A hydrophobic patch bordered by charged side chains and exposed loop backbone poses two problems at once: a binder has to cover the greasy surface without leaving the polar rim short of partners. The site here, on a PTS EIIA type-2 domain-containing protein from a Marinimicrobia bacterium, is of that kind. All structures and binding outcomes below come from a predictive model, not from measurement.

The target sequence is: MNLIDKINDRTIIFPLDSSSKSDAVQVLLNQLLNQNILTGTSKLFSFINDHEKIMNPAIGRGIAFHYSSSIEVEDLTAILGVSVEGIDYESPDQQKVHFILLILDTVDNPLLHRKLISRFQKFINSVNMKTKILECKTSTDIFNLINDWEHIYLSKESI

The starting minibinder, 74 residues long, is: SEEIKRLFYDLNLKIFNRVAISVDDVLEFLDEHPDEFSSLQLDVLMFILGLSPDISDEELQRARKKMKEIRKAQ

In silico complex, binder last:
């Protein structure tokens, strides 16, 4: 599974102009609603908020993951939000979150979300990548950064 | 329960600080509290384990199987 199969121009929101984490989650879910991947957002919004009561979605260094399972998705689904200003997630490192990945998992295949998360973390933590993303002008520029990085990454894993 | 809240706090902190999570310790905790987890808590626990780069795919599958058994027993 490749990042570019899950994160592309249609699943990148840039700029994400939300002022709160709740608003950010709603904006990301609305994108999936508008693409007819979801038929409603309020149940998932509630589940994601309930997850946040158990675990802070901010994992440090400007990154957050929001997660739920969904019976409406046929496949592991992700949407990336990029906030230029950053959003307060009450992160223990006191950094605002700029890179938000919302992940909807099918109930049948947990290994795919693990691979997506692992690959995304390698991407976002690569040298100067966060700075490069924030200097982009369009979501297509961000997609091109992902695509170029992943091409090199996959060439290094070839025999 | 207060022990379960402590577990999630400790695991979240390990993710935040990039400290390794022991799957065996988590599985032992599940064995000690077999009927105290909600379905949501199991989903969050599974997701947290998926965030750790130190957990192998085989370990993650073992944890998934254990959590499915716990769900069925409830």

The binder's first helix lies along the target loop around Ile59, its third covers target Phe65, Tyr67 and Ile117, and its fourth meets target Leu111 and Arg114. Each trial makes one or two swaps in the reference, the best design so far.

Trial 1 makes the swap Pro53Gly in a binder loop, where the proline only grazes target Arg114. The predicted effect is neutral. Glycine sits just as loosely, which suggests that the rigid ring contributes little.

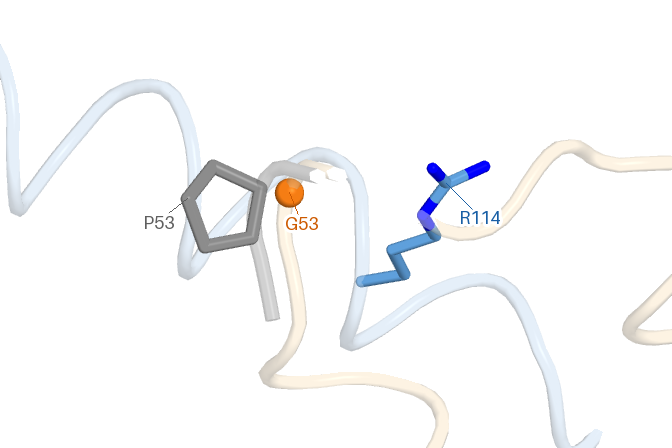
Pro53Gly beside target Arg114, with the old side chain in gray, the new residue in orange and the target in blue. Dashes in these pictures mark polar contacts in a single prediction; some don't hold up in repeat predictions, and the text doesn't count them.

Trial 2 combines Arg18Ala and Phe47Val. The loop arginine rests against target Arg61 and hydrogen-bonds to the Ile59 backbone, while the third-helix phenylalanine covers target Phe65, Tyr67 and Ile117. Together they have a negative predicted effect. Alanine makes no steady contact, and valine reaches only Tyr67. Lost packing is the likely cost, though either swap could be responsible.

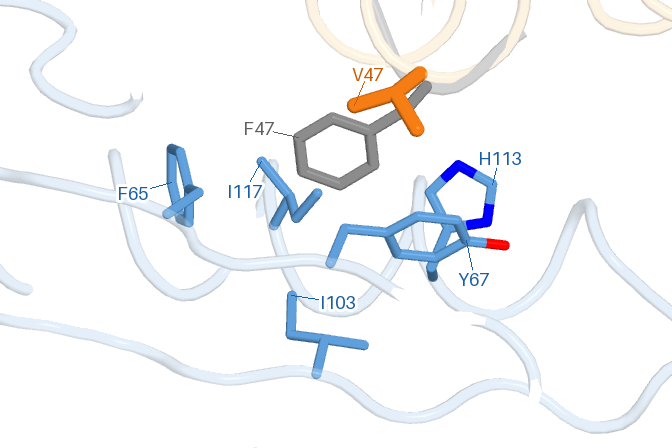
Phe47Val facing target Phe65, Tyr67 and Ile117.

Trial 3, Arg18Glu, reverses the positive charge that sits beside target Arg61. The predicted effect is negligible. Glutamate keeps the packing and forms a salt bridge, but gives up the bond to target Ile59. These changes may offset each other.

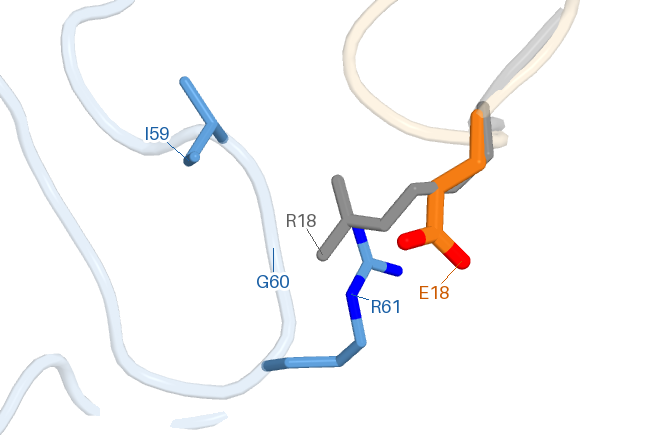
Arg18Glu near target Ile59, Gly60 and Arg61.

Trial 4 replaces the same neighbor of target Arg61 with an uncharged residue, Arg18Gln. Again the predicted effect is neutral. Glutamine still leans on Arg61, so charge seems to matter little here.

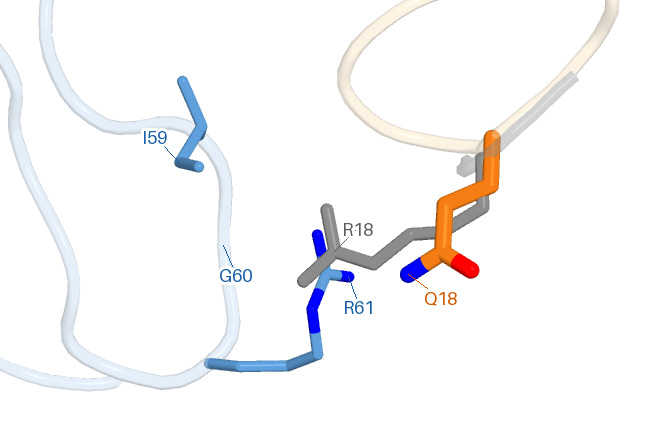
Arg18Gln alongside target Ile59, Gly60 and Arg61.

Trial 5 pairs Arg18Ala with Leu51Asn, whose leucine extends from the third helix onto target Phe65 and Ile117. The effect is predicted to be negative. Asparagine retains only Ile117, and alanine again lets go of target Arg61. A polar amide probably suits this oily patch poorly, but its share of the loss is not isolated.

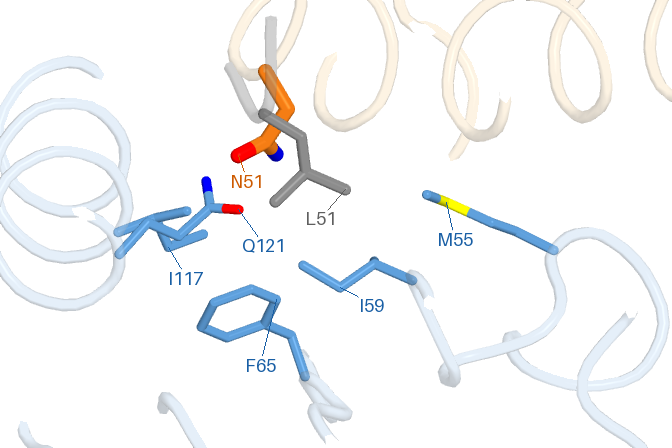
Leu51Asn among target Met55, Ile59, Phe65, Ile117 and Gln121.

Trial 6 brings Phe47Met, over the target's aromatic patch, and Ile55Tyr, at a loop residue whose backbone hydrogen-bonds to target Arg114. The predicted effect is strongly negative. Methionine keeps target Phe65 and Tyr67 but misses Ile117, and the tyrosine loses the bond to Arg114. Thinner packing, a disturbed loop or both could account for it.

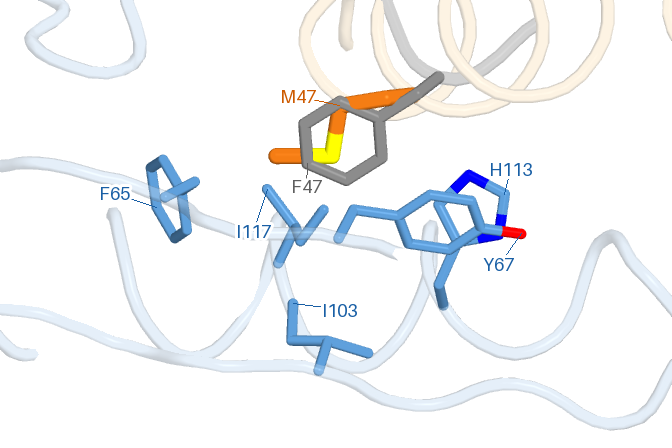
Phe47Met opposite target Phe65, Tyr67 and Ile117.

Trial 7 is Asn12His in the first helix, where asparagine touches target Met55 and hydrogen-bonds to the Asn56 backbone. The predicted effect is positive, and this variant replaces the starting design as the reference. Histidine bonds to the backbones of both target Asn56 and Ala58 while nestling against Met55, Asn56 and Pro92. A flat ring with two polar nitrogens plausibly suits a loop offering both packing surface and free backbone groups.

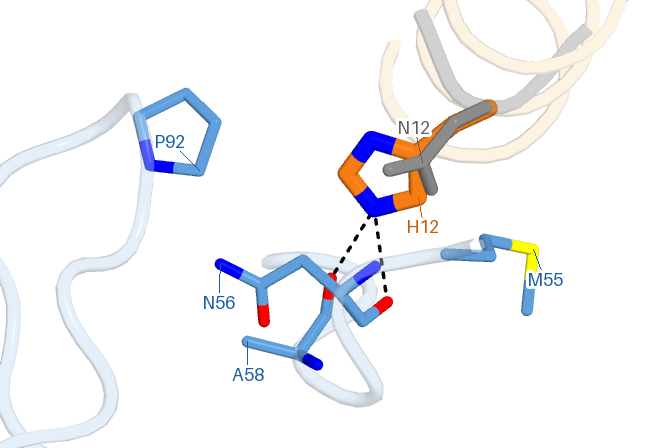
Asn12His with target Met55, Asn56, Ala58 and Pro92.

Trial 8, Ser56Trp, changes a loop serine that only brushes target Arg114. Its predicted effect is sharply negative, and the binder can no longer be placed on the target with confidence. So faint a contact does not explain this. The serine sits just before the fourth helix and may cap it, stabilizing the binder's own fold.

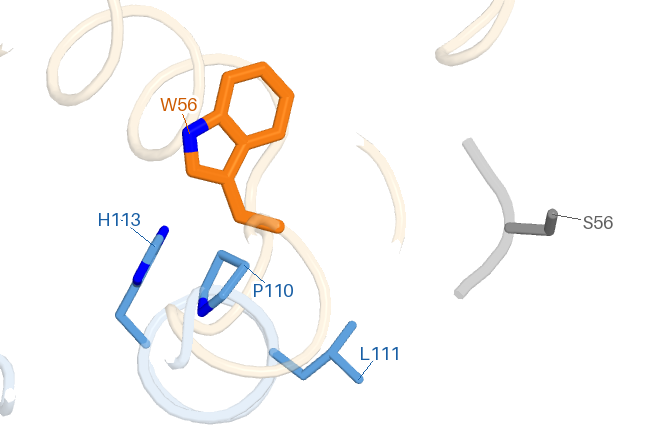
Ser56Trp, overlaid on the earlier design's pose, near target Pro110, Leu111 and His113.

Trial 9 makes Phe16Tyr and Ile48Thr. The first-helix phenylalanine lies against target Ile59, Gly60, Pro92 and Asp93, and the third-helix isoleucine against Met55. The pair has a positive predicted effect, so both swaps join His12 in the reference. Tyrosine keeps the ring's contacts, adds target Ala58 and Ser91, and hydrogen-bonds to Asp93. Threonine still touches Met55, while binder His12 loses its bond to target Asn56. The tyrosine hydroxyl is a tempting explanation, but neither swap is tested alone.

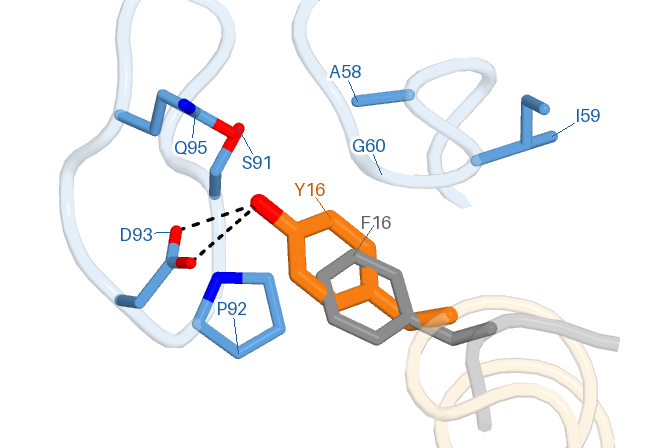
Phe16Tyr with target Ala58, Ile59, Gly60, Ser91, Pro92 and Asp93.

Trial 10 is Leu40Met, at a third-helix leucine resting on target Asp50 and Ile54. The predicted effect is neutral. Methionine keeps Ile54 and trades Asp50 for the target's His51 and its own Phe47, apparently an even exchange.

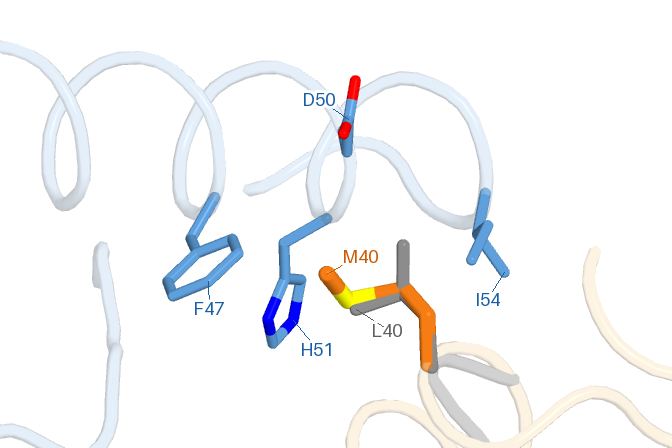
Leu40Met next to target Phe47, Asp50, His51 and Ile54.

Trial 11 joins Val44Ala to Gln61Leu. The third-helix valine meets target His51 and Ile54, and the fourth-helix glutamine hardly reaches Leu111. Their combined effect is predicted to be negligible. Alanine keeps both partners and leucine settles onto Leu111, so surface gained in one place may balance bulk lost in the other.

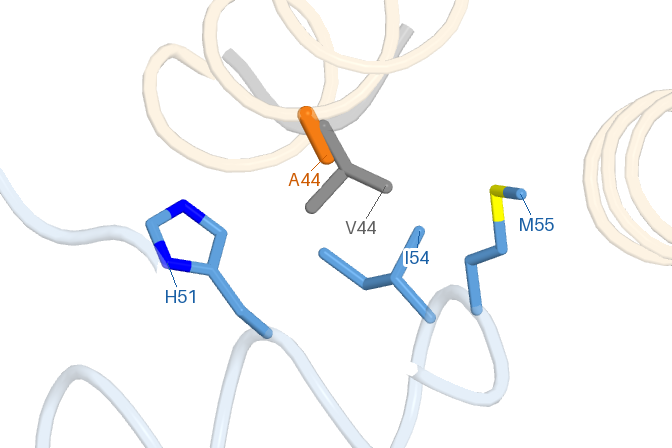
Val44Ala beside target His51, Ile54 and Met55.

Trial 12 makes Leu11Glu in the first helix and Ser56Thr in the loop, at residues that only skim target Met55 and Arg114, respectively. A large negative predicted effect follows, with no reliable placement of the binder. Glutamate may put charge into the binder's core, or branched threonine may, like tryptophan, fit poorly where the serine sits. The trial cannot separate the two.

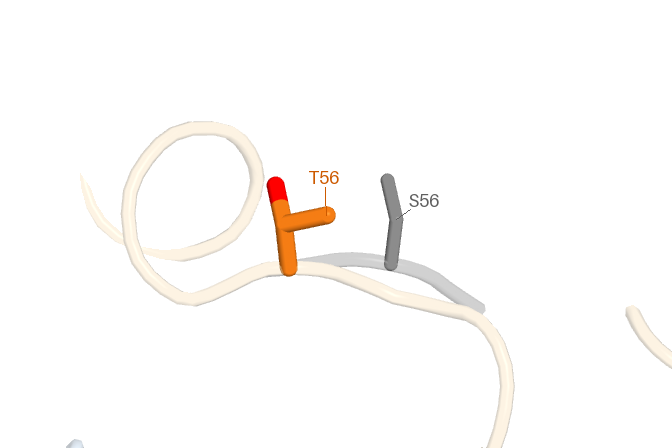
Ser56Thr, with no target residue near enough to be drawn.

Trial 13, Leu60Tyr, enlarges a fourth-helix residue lying against target Arg114. The predicted effect is neutral. Tyrosine also reaches target Leu111, but binder Asp57 loses that contact and binder Ser52 loses its backbone bond to Arg114, perhaps cancelling the gain.

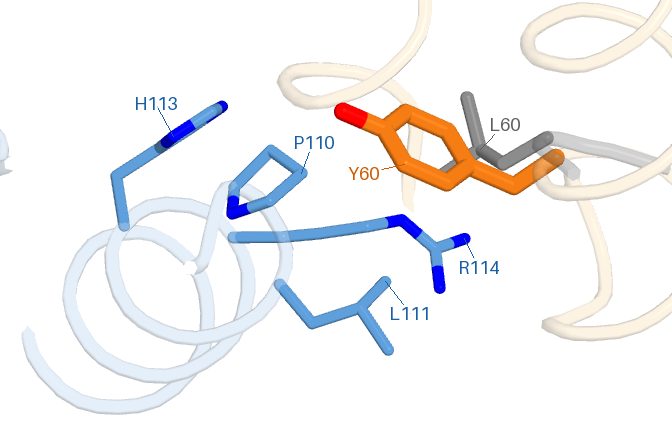
Leu60Tyr near target Pro110, Leu111, His113 and Arg114.

Trial 14 repeats Leu60Tyr with Met46Ser, at a third-helix methionine in glancing contact with target Pro110. This too has no appreciable predicted effect. Serine makes no lasting contact, while tyrosine touches target Leu111 and Arg114 and hydrogen-bonds to His113. The contacts do not explain why the extra bond brings no benefit.

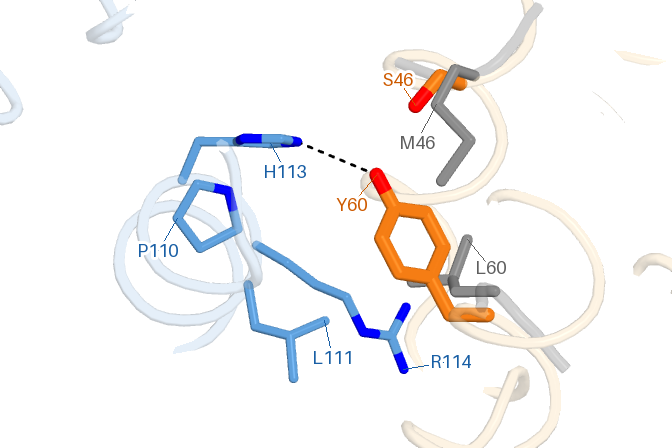
Leu60Tyr and Met46Ser with target Pro110, Leu111, His113 and Arg114.

Trial 15 combines Leu40Met and Leu51Met, replacing one leucine on target Asp50 and Ile54 and another on Phe65 and Ile117. The predicted effect comes out neutral. The methionines keep those partners and add target His51 and Ile59, respectively. Hydrophobic chains of similar size seem interchangeable here.

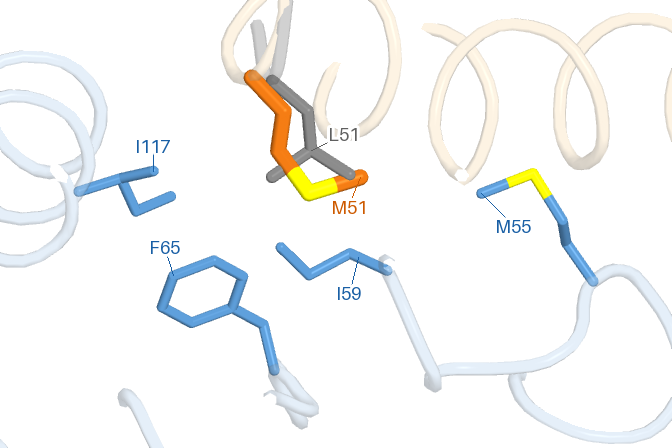
Leu51Met among target Met55, Ile59, Phe65 and Ile117.

Trial 16 makes Ile15Leu and Gly50Ser. The first-helix isoleucine sits on target Ile59, and the third-helix glycine scarcely meets Arg114. Overall, the predicted effect is negligible. Leucine only grazes target Met55 and Ile59, while serine hydrogen-bonds to His113, so a polar gain may offset looser packing.

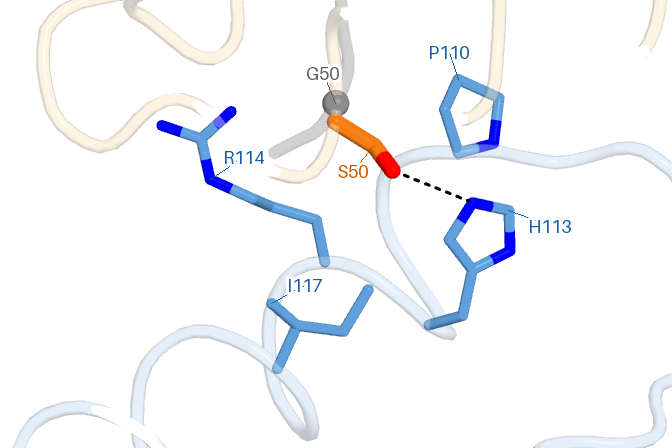
Gly50Ser near target Pro110, His113, Arg114 and Ile117.

Trial 17 unites Leu40Met and Leu60Tyr, at the leucine on target Asp50 and Ile54 and the one on Arg114. As with each alone, the predicted effect is neutral. Methionine adds target Phe47 and His51, and tyrosine adds Leu111, but binder Ser52 again loses its bond to Arg114. The interface appears to rearrange without improving.

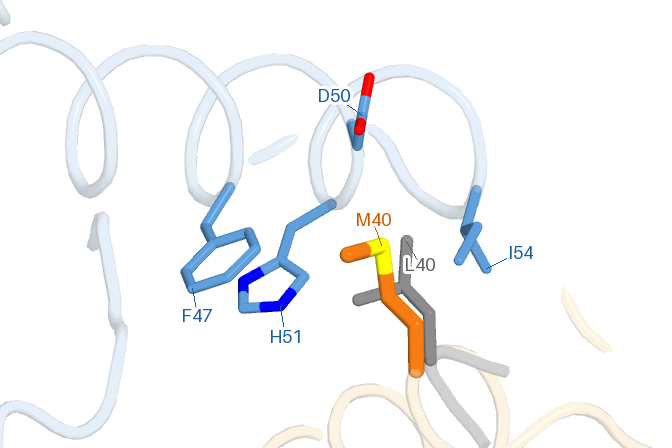
Leu40Met facing target Phe47, Asp50, His51 and Ile54.

The best design overall is the reference from trial 9, carrying Asn12His, Phe16Tyr and Ile48Thr. Relative to the start, their predicted effect is strongly positive, and the interface is modelled with confidence.

Its sequence is: SEEIKRLFYDLHLKIYNRVAISVDDVLEFLDEHPDEFSSLQLDVLMFTLGLSPDISDEELQRARKKMKEIRKAQ

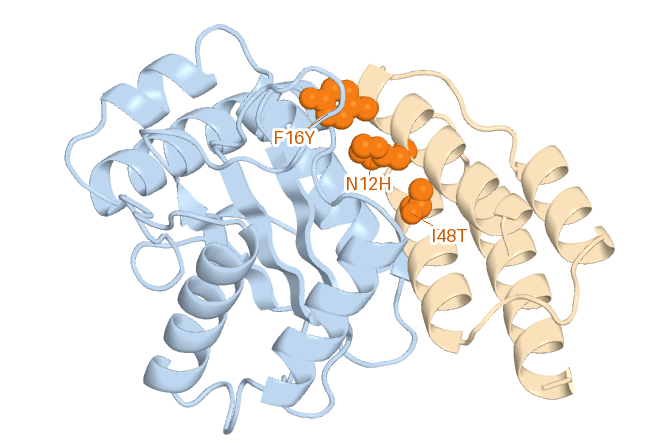
The final complex, with the target in pale blue, the binder in pale orange and the side chains changed from the start as orange spheres.

The predictions favor a binder that meets this target's loops with rings able to hydrogen-bond. Binder His12 engages the backbone at target Ala58, and binder Tyr16, introduced together with Thr48, reaches target Asp93. Over the target's Phe65, Tyr67 and Ile117, they favor hydrophobic bulk: phenylalanine at binder position 47 and leucine or methionine at 51. The backbone of binder Ser52 and Ile55 holds target Arg114. Binder position 18 accepts long polar side chains of any charge, and positions 40 and 60 accept methionine and tyrosine, respectively, without predicted gain.

The clearest thing to avoid is bulk at binder Ser56, even though it hardly meets the target. On the less certain evidence of paired swaps, the predictions also discourage replacing binder Phe47 or Ile55, making position 51 polar, charging position 11 and trimming position 18 to alanine.